Biochemist: How can a binder cover exposed aromatic and aliphatic side chains while accommodating the charges scattered among them? That is the problem at this site on the putative lyase MJ0807 from Methanocaldococcus jannaschii.

Target: MQKTKLRLIFMIIYKEIAKLNKTFPLLNEEKILLGTDGSVTNILEILFEGECRVETINQKIVANTNYREVILKVNNIPLVYAVSKTPFKNIEEENLREEIKRDLLSADIPIGKIIRKHNLETRREIKYIGIAEIDDYLKSLLKTNYSRLPKRTYNIIYKNKVLMEITEIFAVRGKLVKNTYSID

Starting 78-residue minibinder: SFFAMLSPRMLKRTIRRATRQIAAARRALARSGGEEREKWREKVKILLGRRKSAQRHLAEALAAGLGDSDEEEEEEDD

Predicted structure:
Amino acid sequence: MQKTKLRLIFMIIYKEIAKLNKTFPLLNEEKILLGTDGSVTNILEILFEGECRVETINQKIVANTNYREVILKVNNIPLVYAVSKTPFKNIEEENLREEIKRDLLSADIPIGKIIRKHNLETRREIKYIGIAEIDDYLKSLLKTNYSRLPKRTYNIIYKNKVLMEITEIFAVRGKLVKNTYSID
Amino acid sequence: SFFAMLSPRMLKRTIRRATRQIAAARRALARSGGEEREKWREKVKILLGRRKSAQRHLAEALAAGLGDSDEEEEEEDD
Repeated sequence: MQKTKLRLIFMIIYKEIAKLNKTFPLLNEEKILLGTDGSVTNILEILFEGECRVETINQKIVANTNYREVILKVNNIPLVYAVSKTPFKNIEEENLREEIKRDLLSADIPIGKIIRKHNLETRREIKYIGIAEIDDYLKSLLKTNYSRLPKRTYNIIYKNKVLMEITEIFAVRGKLVKNTYSID
Repeated sequence: SFFAMLSPRMLKRTIRRATRQIAAARRALARSGGEEREKWREKVKILLGRRKSAQRHLAEALAAGLGDSDEEEEEEDD
């Protein structure tokens, strides 16, 4: 159905977040993280007042596709669990493909930095906004007791092909320290 | 989750690696003391959770009829 494909391409972000908010009440910072077409790491740095660090949990190349599992931390607080899938066949330029592969295999480089390093013209296409069920593994990694947390999946598109597919689970809930002067 | 993206073959490899890592972390825990001991207890807990999650996804994939493929997937470790 061509209509369904067009809806995925032209998702109306504020409507999708509002729909989710009716069944899973979201914090303002969670709404912003779910809907941003910009840098998640920059938003985390602003919110938590520190440098965002990437900890690579696992990375494998299987069938010419990189699979990467990371935790984003600010001030040693785990805030985002992210997985990425980078199908190298979608990078037609051989030299670029090999350099991106090298960058991904270098530990602890954020995806946004790789894109800027290579001056890539990309766009982000959000595919899914929803809720993840959090098992004991993720609870331990994210240092959270919540069994359900906000999740999104998006593509980074380069030359009309999926450069990367990224899924992010946001564990900022209950970790933001409010300023005492925010109360009137 | 990450494991939902993996084939049964990759999940089996993940389980084997986690098992070796659990054994190594338990040995480190047995040698540790003080605050270092709590660090290793946390590491063991995370690895046990990782293996349990991978085992659950493997069981779900096999129940869905995805079985082991004869096609070998290329894998590049570190």

Structural biologist: The site spans strands and a neighbouring helix. Every structure and binding outcome here comes from computed models of the complex, not from measurement.

Biochemist: With that binder as the baseline, what does M5W+E42K+D68S do?

Structural biologist: Binder Met5 rests against target Tyr67, Val83 and Lys85, Glu42 pairs with target Lys143, and Asp68 has no steady partner. Predicted binding is weaker, so the baseline stays. This candidate cannot be placed reliably, leaving the cause unclear.

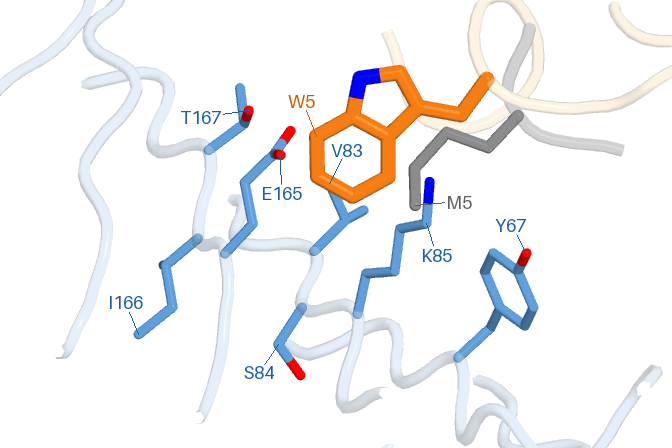
M5W near target Tyr67, Val83 and Lys85, with the old side chain gray, the new one orange and target residues blue. The close-ups each come from a single predicted structure, whose polar contacts are dashed; the description keeps to bonds found in a majority of the models.

Biochemist: And K12R+R13H+R50M?

Structural biologist: Only binder Arg50, in helix 2, engages steadily: it forms a salt bridge with target Glu69 and both hydrogen-bonds to and lies against target Tyr137. Predicted binding is about the same, and the baseline stands. Methionine keeps the packing while binder His13 grazes target Lys60, suggesting that arginine's polar contacts are dispensable here.

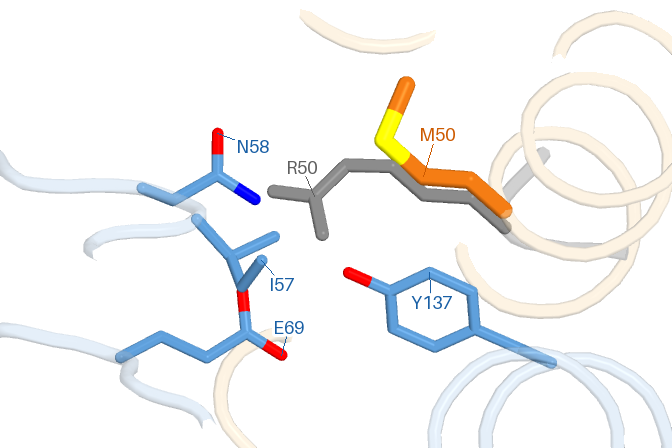
R50M beside target Glu69 and Tyr137.

Biochemist: What about K45L+I46F+E74Y?

Structural biologist: Binder Ile46 sits against target Tyr137, Lys45 brushes target Ser140, and Glu74 skims target Val62 and Ala63. The candidate is dropped for weaker predicted binding. No dependable arrangement emerges, so crowding by phenylalanine is only a guess.

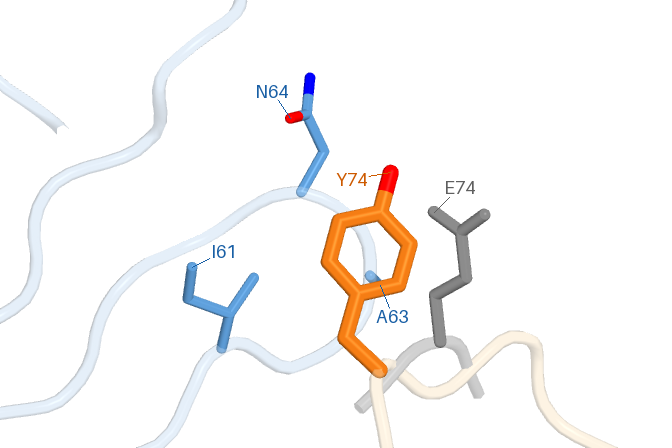
E74Y near target Ile61, Ala63 and Asn64.

Biochemist: How does F2Y+T14S+R17K fare?

Structural biologist: Phe2, in the binder's opening loop, contacts target Tyr67, Glu69 and Val83. In helix 1, Thr14 and Arg17 just reach target Lys60 and Asn58, respectively. Predicted binding is stronger, making this the baseline. Binder Tyr2 keeps the packing and adds hydrogen bonds to target Asn58 and, through the backbone, Tyr81. A hydroxyl plausibly suits this partly polar patch, although the three substitutions share the result.

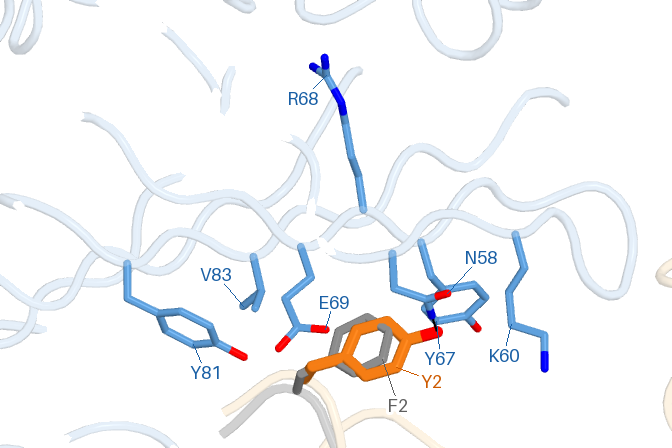
F2Y among target Asn58, Tyr67, Glu69, Tyr81 and Val83.

Biochemist: What comes of G49W+E76Q?

Structural biologist: Binder Gly49, in helix 2, hardly reaches target Tyr137, and Glu76 in the tail currently lacks a partner. Both substitutions carry forward, with stronger predicted binding. Tryptophan covers target Asp136 and Tyr137, while glutamine lies against target Ile61, their backbones hydrogen-bonded. Either added contact could contribute.

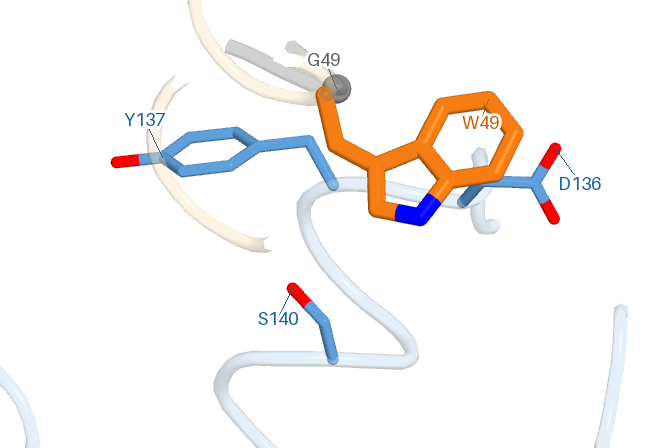
G49W beside target Asp136, Tyr137 and Ser140.

Biochemist: And R27A+S32A+G67S?

Structural biologist: None of these binder residues holds the target steadily. Predicted binding barely changes, so the baseline remains. The replacements also stay unengaged, and new contacts from binder Asp78 to target Lys60 and Ile61 bring no evident benefit.

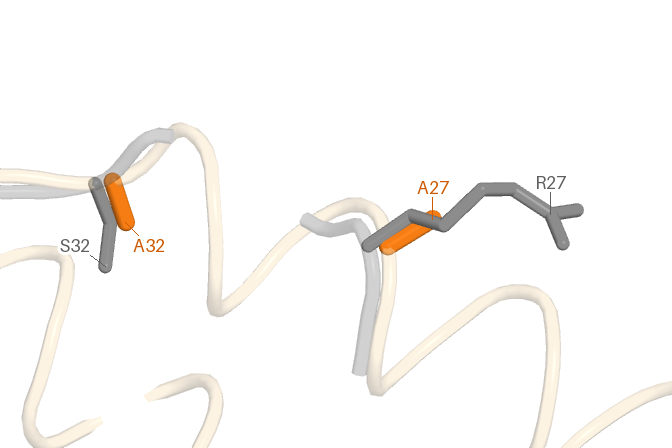
R27A and S32A, with no target residue close enough to draw.

Biochemist: What happens with W49L+S69D+Q76E?

Structural biologist: Binder Trp49 covers target Asp136 and Tyr137, Gln76 holds target Ile61, and Ser69 is unengaged. Predicted binding strengthens, and this candidate becomes the baseline. Leucine keeps both of tryptophan's partners, while neither new tail residue makes steady contact. Leucine may fit more comfortably, but the added negative charge could also matter.

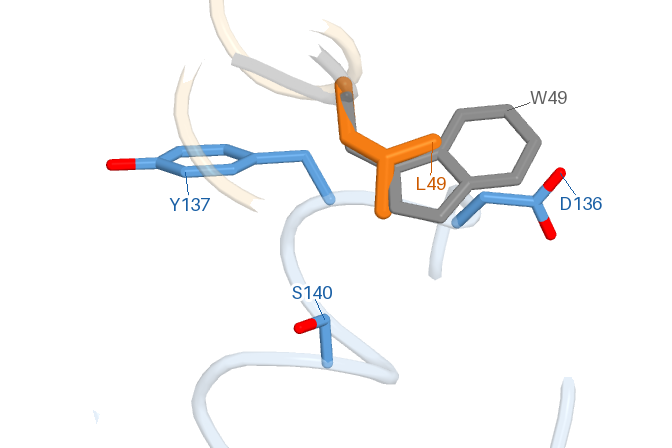
W49L next to target Asp136, Tyr137 and Ser140.

Biochemist: How about Y2F+E72D+D77E?

Structural biologist: Binder Tyr2 meets target Asn58, Tyr67, Glu69 and Tyr81; the two tail acids have no regular partners. Predicted binding weakens, so none is kept. Phenylalanine still packs but loses the hydrogen bond to target Asn58, and binder Phe3 leaves target Tyr137. This supports a role for the hydroxyl without isolating it.

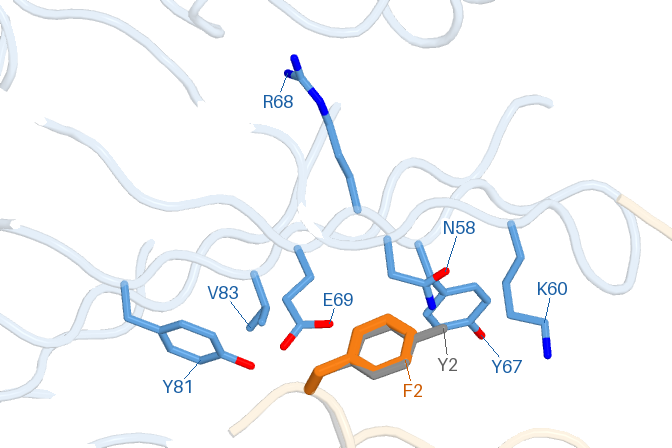
Y2F among target Asn58, Tyr67, Glu69, Tyr81 and Val83.

Biochemist: And K17G+R50Y?

Structural biologist: Binder Lys17 now hydrogen-bonds to target Asn58, and Arg50 engages target Glu69 and Tyr137. Predicted binding is far weaker, and the baseline holds. The new tyrosine lies against target Asn58 and Tyr137 without arginine's polar bonds, and binder positions 2 and 17 both lose their hydrogen bonds to that asparagine. Since methionine is tolerated at 50, the missing salt bridge seems an incomplete explanation. Ring bulk, or glycine loosening helix 1, may contribute.

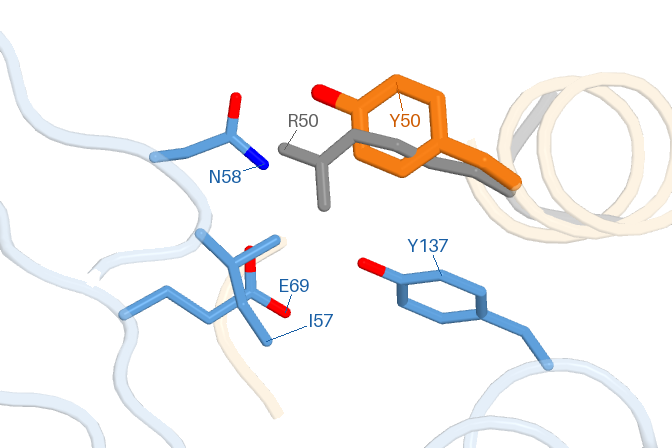
R50Y near target Asn58, Glu69 and Tyr137.

Biochemist: What does K12R+R27A+L29E do?

Structural biologist: These residues in the binder's first helix have no lasting target contacts. Predicted binding stays level, leaving the baseline in place. Their replacements find no partners either, which probably explains the indifference.

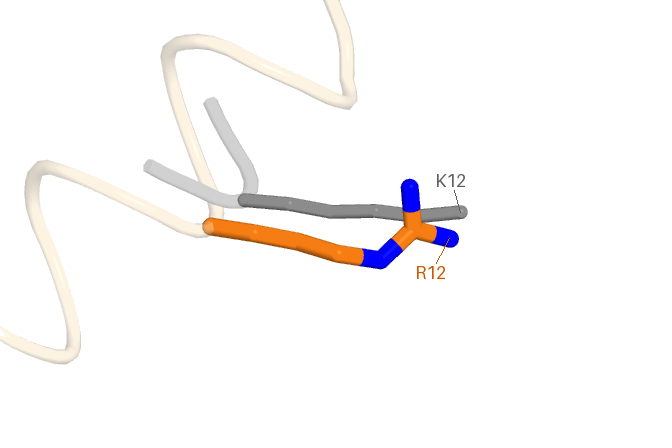
K12R, with no target residue near enough to show.

Biochemist: And R56Y+E75L?

Structural biologist: Binder Arg56 forms a salt bridge with target Asp135, and Glu75 leans on target Val62. There is little change in predicted binding, and neither is adopted. Both contacts disappear, suggesting that neither is essential.

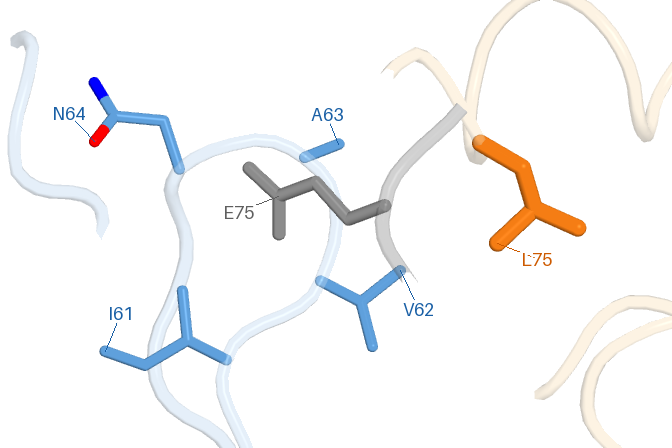
E75L near target Ile61, Val62 and Ala63.

Biochemist: What about Q21R+L49A?

Structural biologist: Binder Gln21 is unengaged, while Leu49 covers target Asp136 and Tyr137. Binding is predicted to be weaker, so the baseline stays. Arginine finds no partner. Alanine reaches both target residues but probably buries less surface; binder Phe3 and Lys17 also lose contacts.

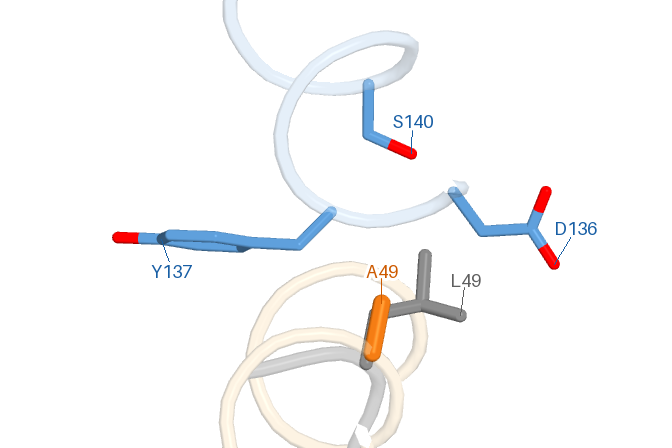
L49A beside target Asp136, Tyr137 and Ser140.

Biochemist: How does S7N+G33E+G67S compare?

Structural biologist: All three occupy binder loops without stable target contacts. Predicted binding is essentially unchanged, and the baseline continues. The new side chains remain unengaged, so these positions probably contribute little directly.

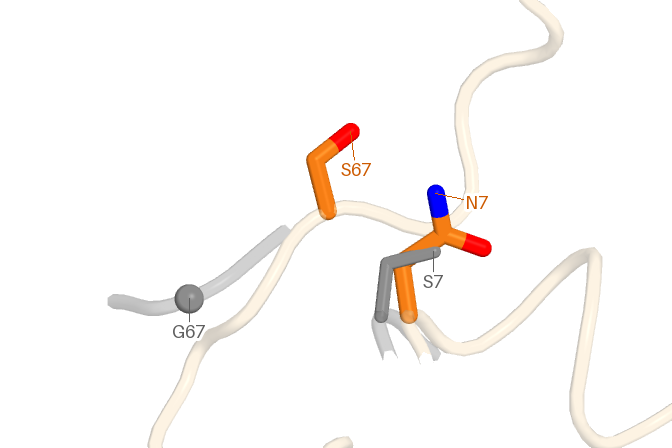
S7N and G67S, with no target residue within drawing range.

Biochemist: And S1Q+E42Y+S53Q?

Structural biologist: Binder Ser1 brushes target Tyr81, Val83 and Leu138, and Glu42 grazes target Ser140. Binder Ser53 hydrogen-bonds to target Asp135 and nestles against Tyr137. Much weaker predicted binding rules this candidate out. Gln53 keeps those partners and the other replacements touch only lightly, but binder Phe3, Met5 and Lys17 each lose a contact. Larger side chains may displace the binder, though no single substitution can be blamed.

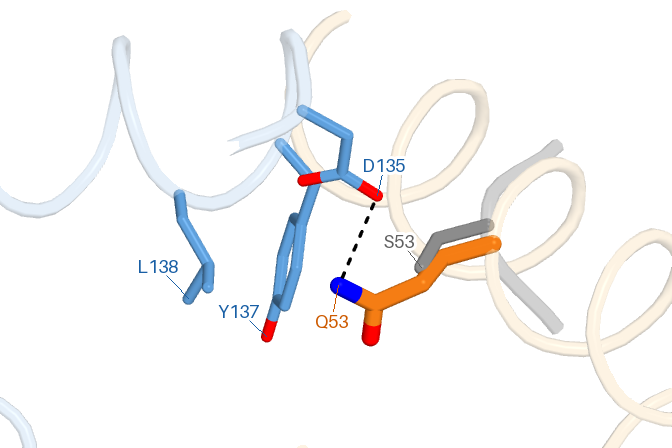
S53Q beside target Asp135, Tyr137 and Leu138.

Biochemist: What follows from L6D+S14E?

Structural biologist: Binder Leu6 rests on target Tyr67, and Ser14 skims target Lys60. Predicted binding is comparable, so the baseline is retained. Aspartate pairs with target Lys85, while glutamate pairs with target Lys60 and hydrogen-bonds to Asn58. However, the binder shifts, and its Tyr2 leaves target Asn58, Tyr67 and Glu69 to lie against Tyr81 and Asp135. Gains and losses may cancel.

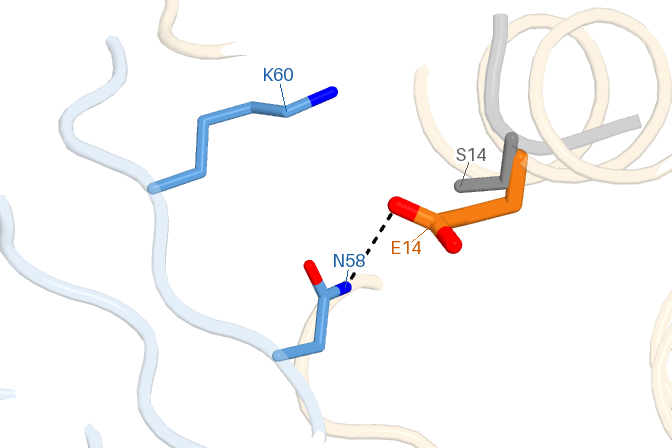
S14E near target Asn58 and Lys60.

Biochemist: And L6I+M10I+E75I?

Structural biologist: Binder Leu6 touches target Tyr67, Glu75 touches target Val62, and binder Met10 touches both. Predicted binding is slightly weaker, and the candidate is set aside. Binder Ile6 disengages, Ile10 makes only glancing contact, and Ile75 moves to target Lys60. Isoleucine's early branching may limit its reach across the strands.

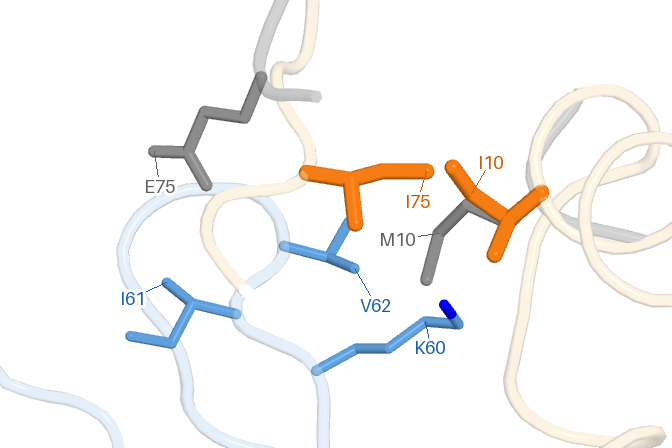
E75I and M10I near target Lys60, Ile61 and Val62, with the old binder laid onto the new pose.

Biochemist: Which design is best overall?

Structural biologist: The one carrying F2Y+T14S+R17K+G49L+S69D: SYFAMLSPRMLKRSIRKATRQIAAARRALARSGGEEREKWREKVKILLLRRKSAQRHLAEALAAGLGDDDEEEEEEDD

Its predicted binding is far stronger than the starting binder's, with moderate confidence in the modelled interface.

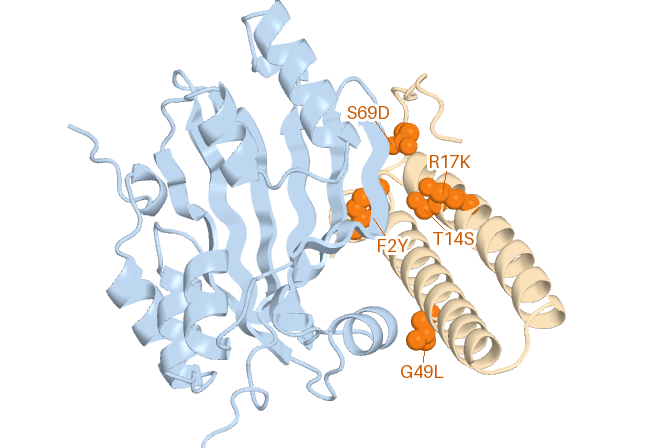
The final complex, with the target pale blue, the binder pale orange and side chains that differ from the start as orange spheres.

Biochemist: So what does this target want?

Structural biologist: On the target's strands, the predictions favor tyrosine at binder position 2, combining packing with a hydrogen bond to target Asn58, which binder Lys17 also engages. The binder's nonpolar Met5, Leu6 and Met10 cover the patch around target Tyr67.

Around target Tyr137, they favor binder Phe3 and Ile46, a medium hydrophobic residue at 49, small polar Ser53, and a long flexible side chain at 50, arginine or apparently methionine. Extra salt bridges do not necessarily help.

Because the substitutions come in groups, the cautions are tentative. The predictions lean against aromatic bulk at 5, 46 or 50, alanine at 49, glutamine at 53, glycine at 17 and, mildly, isoleucine at 6 and 10.